A minibinder for an acidic site on a putative HIT family hydrolase

A surface that mixes carboxylates with exposed rings asks a binder to cover nonpolar atoms without stripping water from charges it cannot pair. Such a site lies on a putative HIT family hydrolase from Alphaproteobacteria, where an acidic helix leads into a strand bearing a phenylalanine, beside a loop containing proline, tyrosine and several amide side chains. The binder is an 82-residue minibinder.

The target sequence is: MFKLNERIDNDTFEICELSLCKVLLMNDAQYPWIILVPMIEGMTEMHHIPQEKQAELYKNINQASEIMERLFAPKSLNVAALGNVVSQLHIHVVARFETDIAWPGPIWGQHPAQPYQNDERLNKLKEAFQQLQSRS

The starting binder is: GSTITTTIEAKAIENGWLVTVRVTTEDGTVYKWFYIPADTEGDEYPVLINVRVRRGDDGDDDDYERRILRVRVDLRARRRQQ

Co-folded model of the target and the binder:
């Protein structure tokens, strides 16, 4: 039975569930930063996803990326899976700007997290994903 | 029911504060850590945190509820202590 990793659960706010992935907002206001967790038990690497579900995974990543691009108009998106600390498969989608505190480096391991002070970004993300699912 | 108690401690570090929020629930105590920059304006610093609480008495690992809490750190007292 699929269960969200406790560290991921504690560090995020839930946005929604797509067809395969749970979508979560990382509690770090320095970047627009979401993660997608495929709701499949025992997954640690993208290529372990059953072949018949890999297209659906890519679809969910594309859906999230298009929303992040539309909402934040970033210079670049960073899309990555990093399993060294938390091995449960989760895909980061991060909107990057030349003005962000880590630019041009990756965001991981650069600066301590600064939690959100309000729910405006969370609500904006929830609304965008809800609109996507209503058209589906 | 689900009772949640929070206690806030802030420790001065090089360019701000490392804040520890101790969250006590029916299942025990969990700690949240975050950073407040030294140039933060205002007398109060609101933050959002996520807390997991177990639903019911049966102890089922999949039977939990997520709550979002707004925690306020009083910066006036911390600044005077530095």
């Amino acid at each position: 039975m699929f269960k969200l990793n406790e560290r991921i659960d504690n560090d995020t706010f839930e946005i929604c569930e797509l067809s395969l992935c749970k979508v979560l907002l990382m509690n770090d206001a320095q970047y627009p930063w979401i993660i997608l967790v495929p709701m499949i038990e025992g997954m640690t690497e993208m290529h372990h996803i059953p072949q018949e579900k890999q297209a659906e995974l890519y679809k969910n990543i594309n859906q999230a990326s298009e929303i992040m691009e539309r909402l934040f108009a970033p210079k670049s998106l960073n899309v990555a899976a990093l399993g060294n600390v938390v091995s449960q498969l989760h895909i980061h989608v991060v909107a990057r700007f030349e003005t962000d505190i880590a630019w041009p480096g990756p965001i991981w391991g650069q600066h301590p997290a600064q939690p959100y002070q309000n729910d405006e970004r969370l609500n904006k993300l929830k609304e965008a994903f809800q609109q996507l699912q209503s058209r589906s | 029911g689900s009772t949640i108690t929070t206690t806030i401690e802030a420790k001065a570090i090089e360019n701000g504060w490392l804040v520890t929020v101790r969250v006590t629930t029916e299942d025990g105590t969990v700690y949240k850590w975050f950073y407040i920059p030294a140039d933060t304006e205002g007398d109060e610093y609101p933050v959002l945190i996520n807390v997991r609480v177990r639903r019911g008495d049966d102890g089922d690992d999949d039977d939990y509820e997520r709550r979002i809490l707004r925690v306020r750190v009083d910066l006036r007292a911390r600044r005077r202590q530095q």

Every structure and every effect on binding described here comes from computation, with no experiment behind it. Each trial makes one or more swaps in the parent sequence, meaning the best design so far, and is judged against it. Swaps carry forward only where stated.

In trial 1, the Y64A variant is predicted to form a far looser complex with the target than the parent sequence does. Binder Tyr64, on strand 5, has no consistent target contact at this stage, yet with alanine the binder cannot be placed reliably. The contacts do not explain the loss, though the ring may support the binder's own sheet.

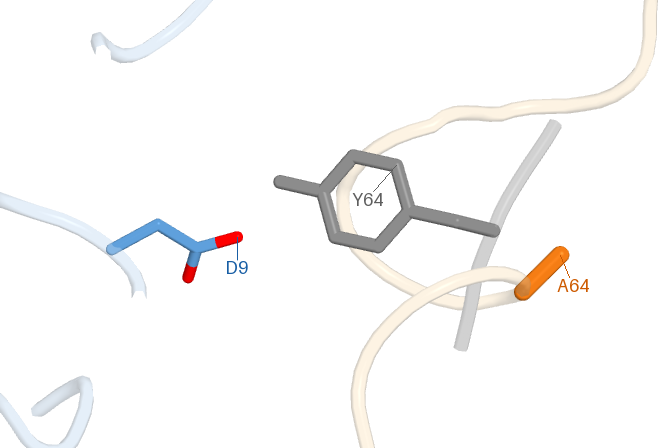
Y64A is shown near target Asp9, with the old side chain gray, the new one orange and the target residue blue. Here and below, any dashes link polar atoms that lie close in one sampled model; a bond that most other predictions lack is treated as absent in the text.

In trial 2, the W33T swap is expected to leave the binder far better able to bind the target. Binder Trp33, on strand 3, has no regular partner, and threonine only grazes target Ala113. Salt bridges appear elsewhere, however, from binder Lys32 to target Asp11 and from binder Asp62 to target Lys3. A small, strand-favoring residue may let the sheet settle more closely on the site. T33W's larger ring stays out of later designs, as W33T enters the parent sequence.

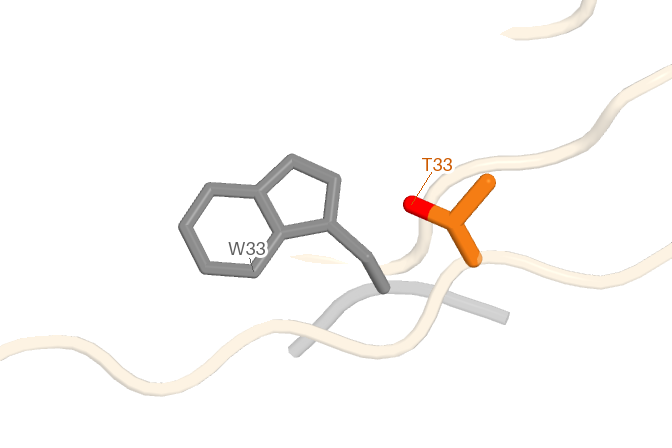
W33T is shown with no target residue near enough to draw.

In trial 3, the D62E variant probably binds the target worse, by prediction. Binder Asp62 pairs with target Lys3 from a loop, whereas glutamate hardly meets it, and the bridge from binder Lys32 to target Asp11 also goes. Since the charge is unchanged, the extra methylene seems to misplace the polar group.

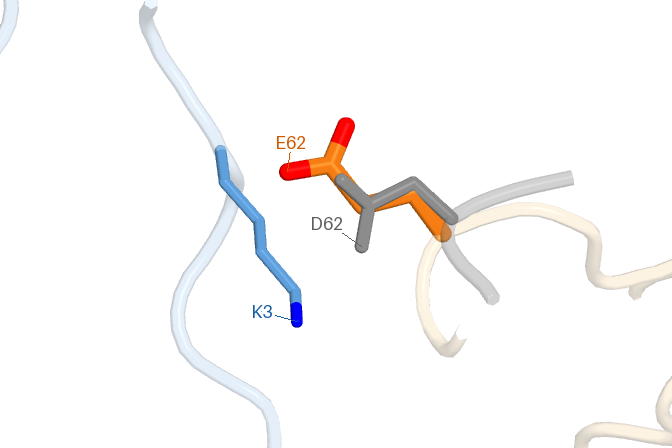
D62E is shown with target Lys3.

Trial 4 modifies the binder through V47E, and its predicted affinity falls steeply. Binder Val47, on strand 4, rests against target Pro115, while the variant has no dependable bound arrangement. A carboxylate here would presumably give up water beside a proline ring that offers no hydrogen bond in return.

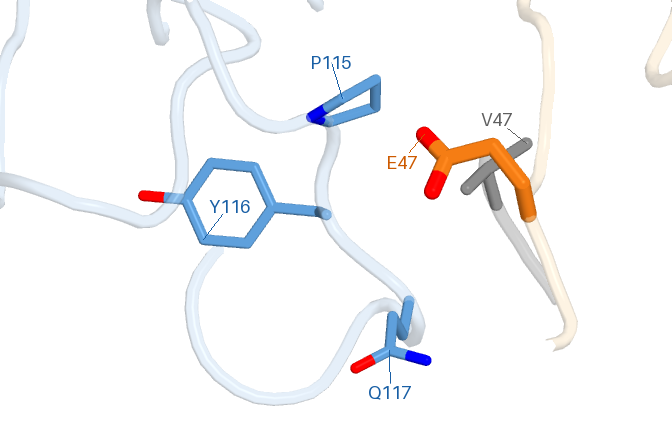
V47E is overlaid on the parent's pose, with target Pro115, Tyr116 and Gln117.

In trial 5, the computed effect of D62A on binding is detrimental. Alanine gives up the loop's salt bridge to target Lys3 and finds no replacement, and binder Arg52 stops packing against target Glu6. The position appears to need a polar group that can meet the lysine.

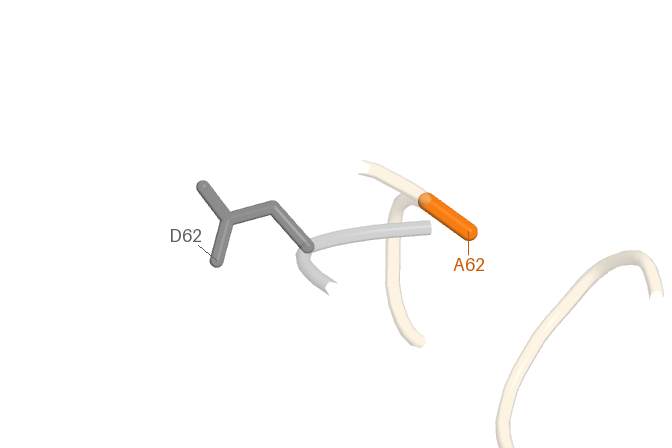
D62A is shown with the old binder overlaid on the new pose and no target residue near enough to draw.

Trial 6 sets the P46S variant against the parent sequence, and the better predicted binder is the parent. The backbone of binder Pro46, on strand 4, hydrogen-bonds to target Gln117, but serine merely brushes that residue and target Tyr116. Binder Arg70 also trades a salt bridge with target Asp119 for a hydrogen bond to the target Gln117 backbone. Proline's rigidity may hold this stretch in a shape that suits the target loop.

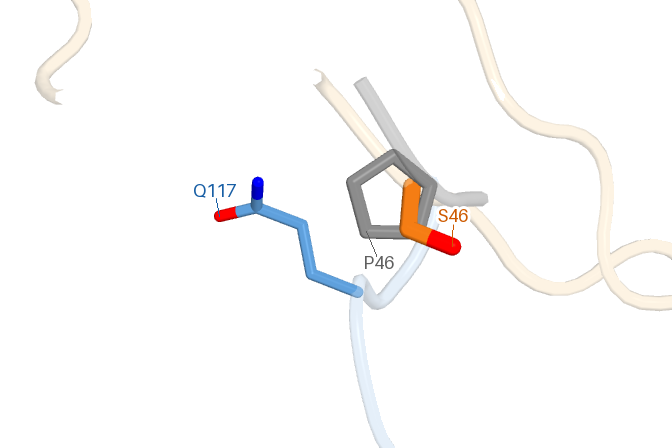
P46S is shown with target Gln117.

In trial 7, the modelled complex of the I68R variant is much weaker than that of the parent sequence. Binder Ile68, on strand 5, lies against target Phe13, and with arginine no convincing complex emerges. A long, charged side chain is probably a poor cover for this aromatic ring.

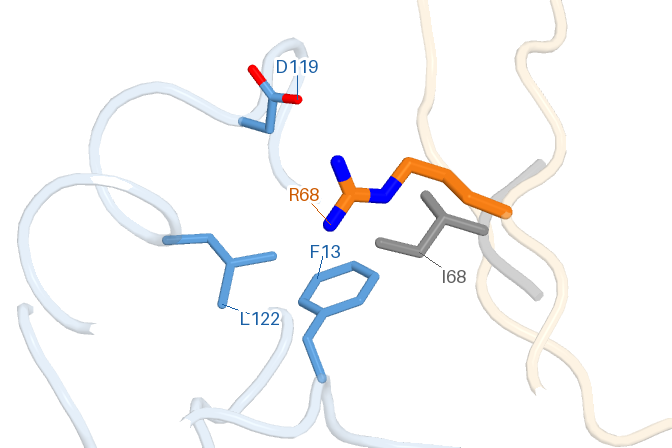
I68R is overlaid on the parent's pose, with target Phe13, Asp119 and Leu122.

In trial 8, V47Y is predicted to leave the binder far less able to bind. Valine's fit against target Pro115 gives way to an uncertain placement of the whole binder. Glutamate and tyrosine both fare badly here, which suggests a need for a compact, nonpolar side chain.

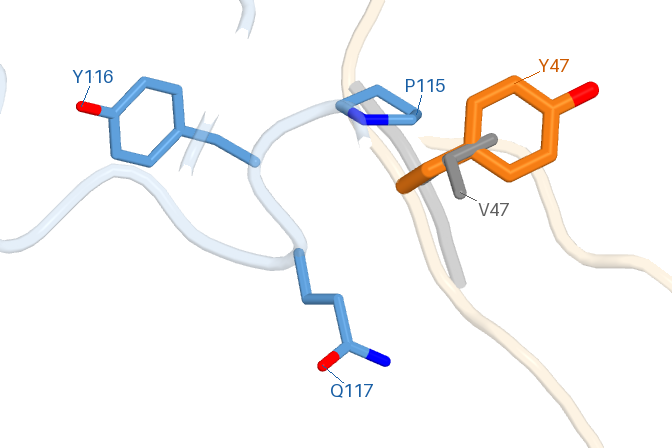
V47Y is shown with target Pro115, Tyr116 and Gln117.

In trial 9, the F34R variant is expected to bind much worse. Binder Phe34, on strand 3, also presses on target Pro115, and the arginine variant cannot be positioned with confidence. Aromatic faces pair well with proline rings, and losing that pairing is a plausible cause.

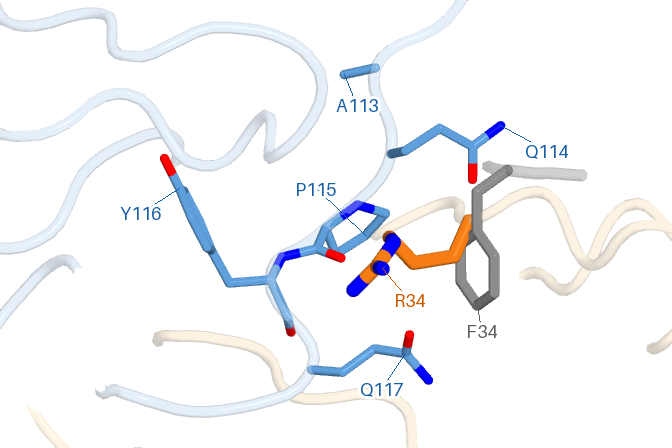
F34R is overlaid on the parent's pose, with target residues Ala113 through Gln117.

Trial 10 alters the binder through T33M, L48T and I49Q, and its computed affinity drops sharply, leaving no trustworthy bound structure. In the parent, binder Thr33 and Ile49 only skim the target. Binder Leu48, on strand 4, nestles among target Phe13, Tyr116, Asn118 and Asp119, while its backbone hydrogen-bonds to target Asn27 and to the main chain of target Tyr116. That makes L48T the natural suspect, but the swaps cannot be separated.

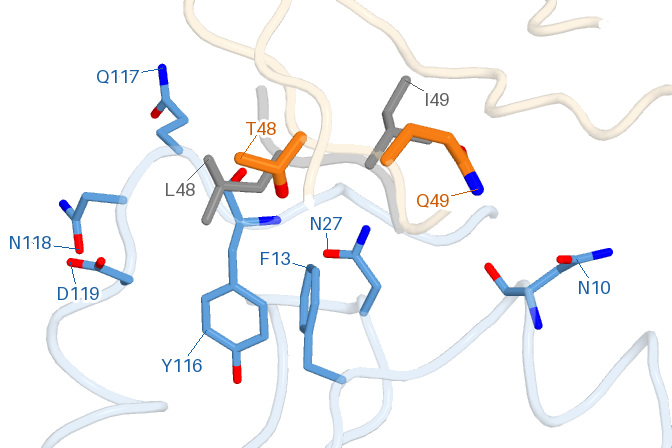
L48T and I49Q are overlaid on the parent's pose, with target residues including Phe13, Asn27 and Tyr116.

In trial 11, the predicted effect of Y35V is favorable. At this strand 3 position, tyrosine and valine alike make only glancing contact with target Gln114, so the contacts offer no explanation. Valine's preference for strands may steady the sheet beside binder Phe34. Y35V joins W33T in the parent sequence.

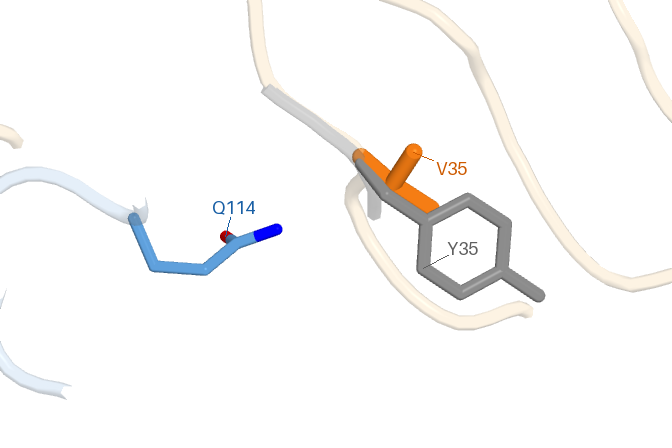
Y35V is shown with target Gln114.

In trial 12, between the R66K variant and the parent sequence, the stronger modelled binder is the parent. From strand 5, binder Arg66 packs against and forms salt bridges with both target Asp9 and Glu14. Lysine keeps these contacts only with Asp9, although it hydrogen-bonds to the target backbone at Asp9 and Thr12. The backbone of binder Val35 gains a hydrogen bond to target Gln114, and binder Asp27 no longer sits near the like charge of target Glu6. These gains apparently do not repay the loss of a broad guanidinium group spanning both carboxylates.

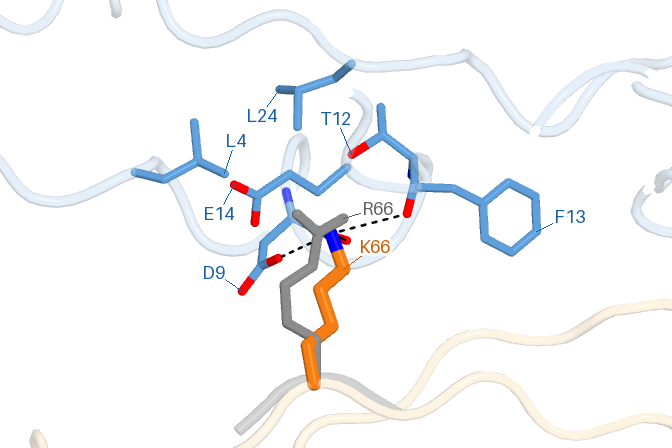
R66K is shown with target residues including Asp9, Thr12 and Glu14.

In trial 13, the variant carrying T6I, D27L and I68L is predicted to hold the target far less tightly than the parent sequence does, and its placement is unresolved. In the parent, binder Thr6 on strand 1 has no lasting target contact, binder Asp27 lies in a loop near target Glu6, and binder Ile68 covers target Phe13. Leucine's different branching may spoil that cover, but no swap is tested alone.

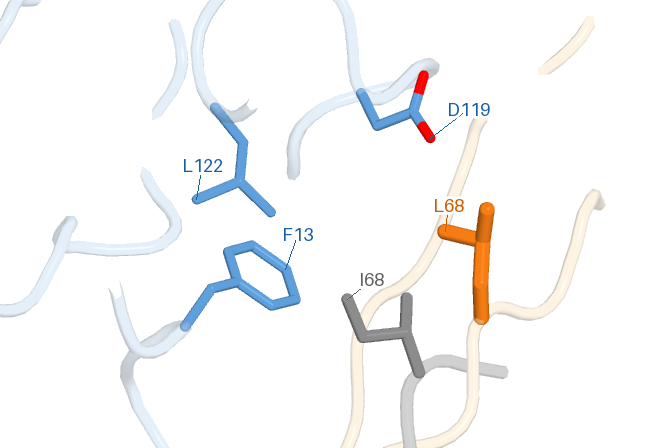
I68L is overlaid on the parent's pose, with target Phe13, Asp119 and Leu122.

In trial 14, F34Y, L48F and R66G together are expected to leave the binder much less able to bind. No reliable complex results. The swaps add a hydroxyl to the ring that meets target Pro115, enlarge the side chain beside target Phe13, and remove the partner of target Asp9 and Glu14. Any of these could contribute.

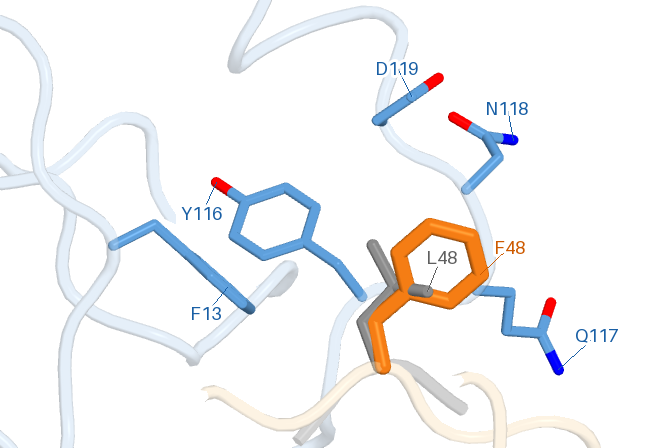
L48F is shown with target Phe13 and Tyr116 through Asp119.

In trial 15, the variant with D27L, Y31E and A77E is predicted to bind better. Binder Leu27 lightly touches target Glu6, where aspartate had brought a like charge. Binder positions 31, on strand 3, and 77, in the helix, have no steady target partner before or after, and binder Arg52 loses its salt bridge to target Asp9. Relief of repulsion is a reasonable reading, though the credit belongs to the set. The result also suggests that D27L alone does not account for trial 13. All three swaps pass into the parent sequence.

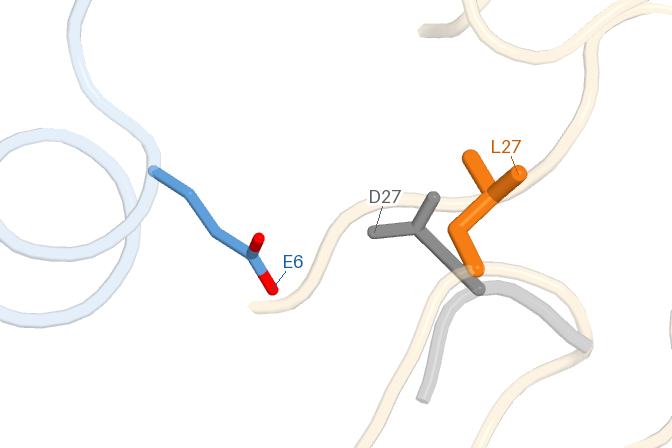
D27L is shown with target Glu6.

Trial 16 changes the binder through D62N, and its predicted affinity holds about steady. The salt bridge to target Lys3 becomes a hydrogen bond. Taken with the glutamate and alanine variants, this implies that a polar group at the proper reach matters more than charge. The parent sequence keeps aspartate.

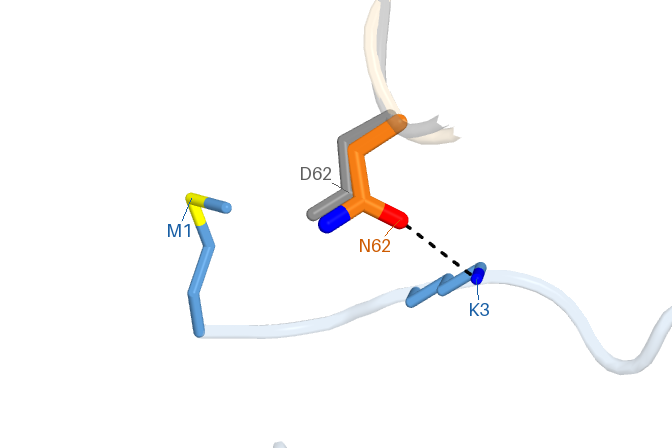
D62N is shown with target Met1 and Lys3.

In trial 17, the computed effect of L48H, R52N and D62Q is strongly detrimental. Binder His48 keeps the backbone hydrogen bonds and the packing with target Phe13 and Asn118, but no longer packs against target Tyr116 or Asp119. Binder Arg52, on strand 4, lies along target Glu6 and Asp9 and forms a salt bridge with Glu6, whereas asparagine offers only a hydrogen bond to Asp9. Binder Gln62 loses hold of target Lys3, and binder Tyr64 loses a hydrogen bond it now makes to target Asp9 in the parent. The penalty may be shared among these losses.

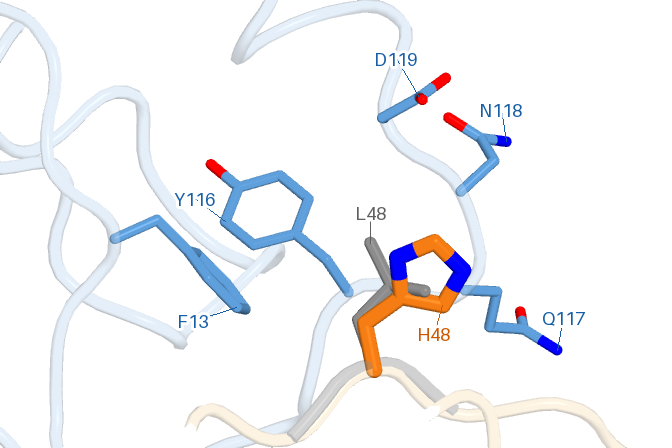
L48H is shown with target Phe13 and Tyr116 through Asp119.

The best design overall is that of trial 15, which carries D27L, Y31E, W33T, Y35V and A77E. It is predicted to bind far better than the starting binder, with a confidently modelled interface.

Its sequence is: GSTITTTIEAKAIENGWLVTVRVTTELGTVEKTFVIPADTEGDEYPVLINVRVRRGDDGDDDDYERRILRVRVDLRERRRQQ

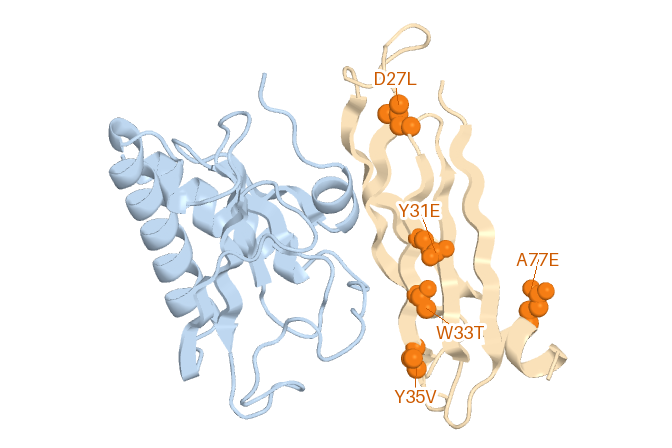
The whole final complex is shown with the target pale blue, the binder pale orange and the side chains that differ from the start as orange spheres.

For this target, the predictions favor a sheet with closely fitted nonpolar side chains. Binder Phe34 and Val47 supply an aromatic ring and a compact branch for target Pro115. Binder Leu48 and Ile68 cover target Phe13, with the backbone of Leu48 also bonded to target Asn27 and Tyr116. Along the acidic stretch, they favor positive charges: binder Lys32 for target Asp11, binder Arg52 for target Glu6, and arginine over lysine at binder position 66 for target Asp9 and Glu14. Target Lys3 is best met by a short polar residue, aspartate or asparagine, at binder position 62.

The predictions also favor keeping binder Pro46 and Tyr64 and placing small, branched residues at binder positions 33 and 35, even though these make little contact. They weigh against charge at binder positions 34, 47 and 68, a bulky ring at 47, a longer or nonpolar side chain at 62 and, less certainly, an acid at 27 facing target Glu6.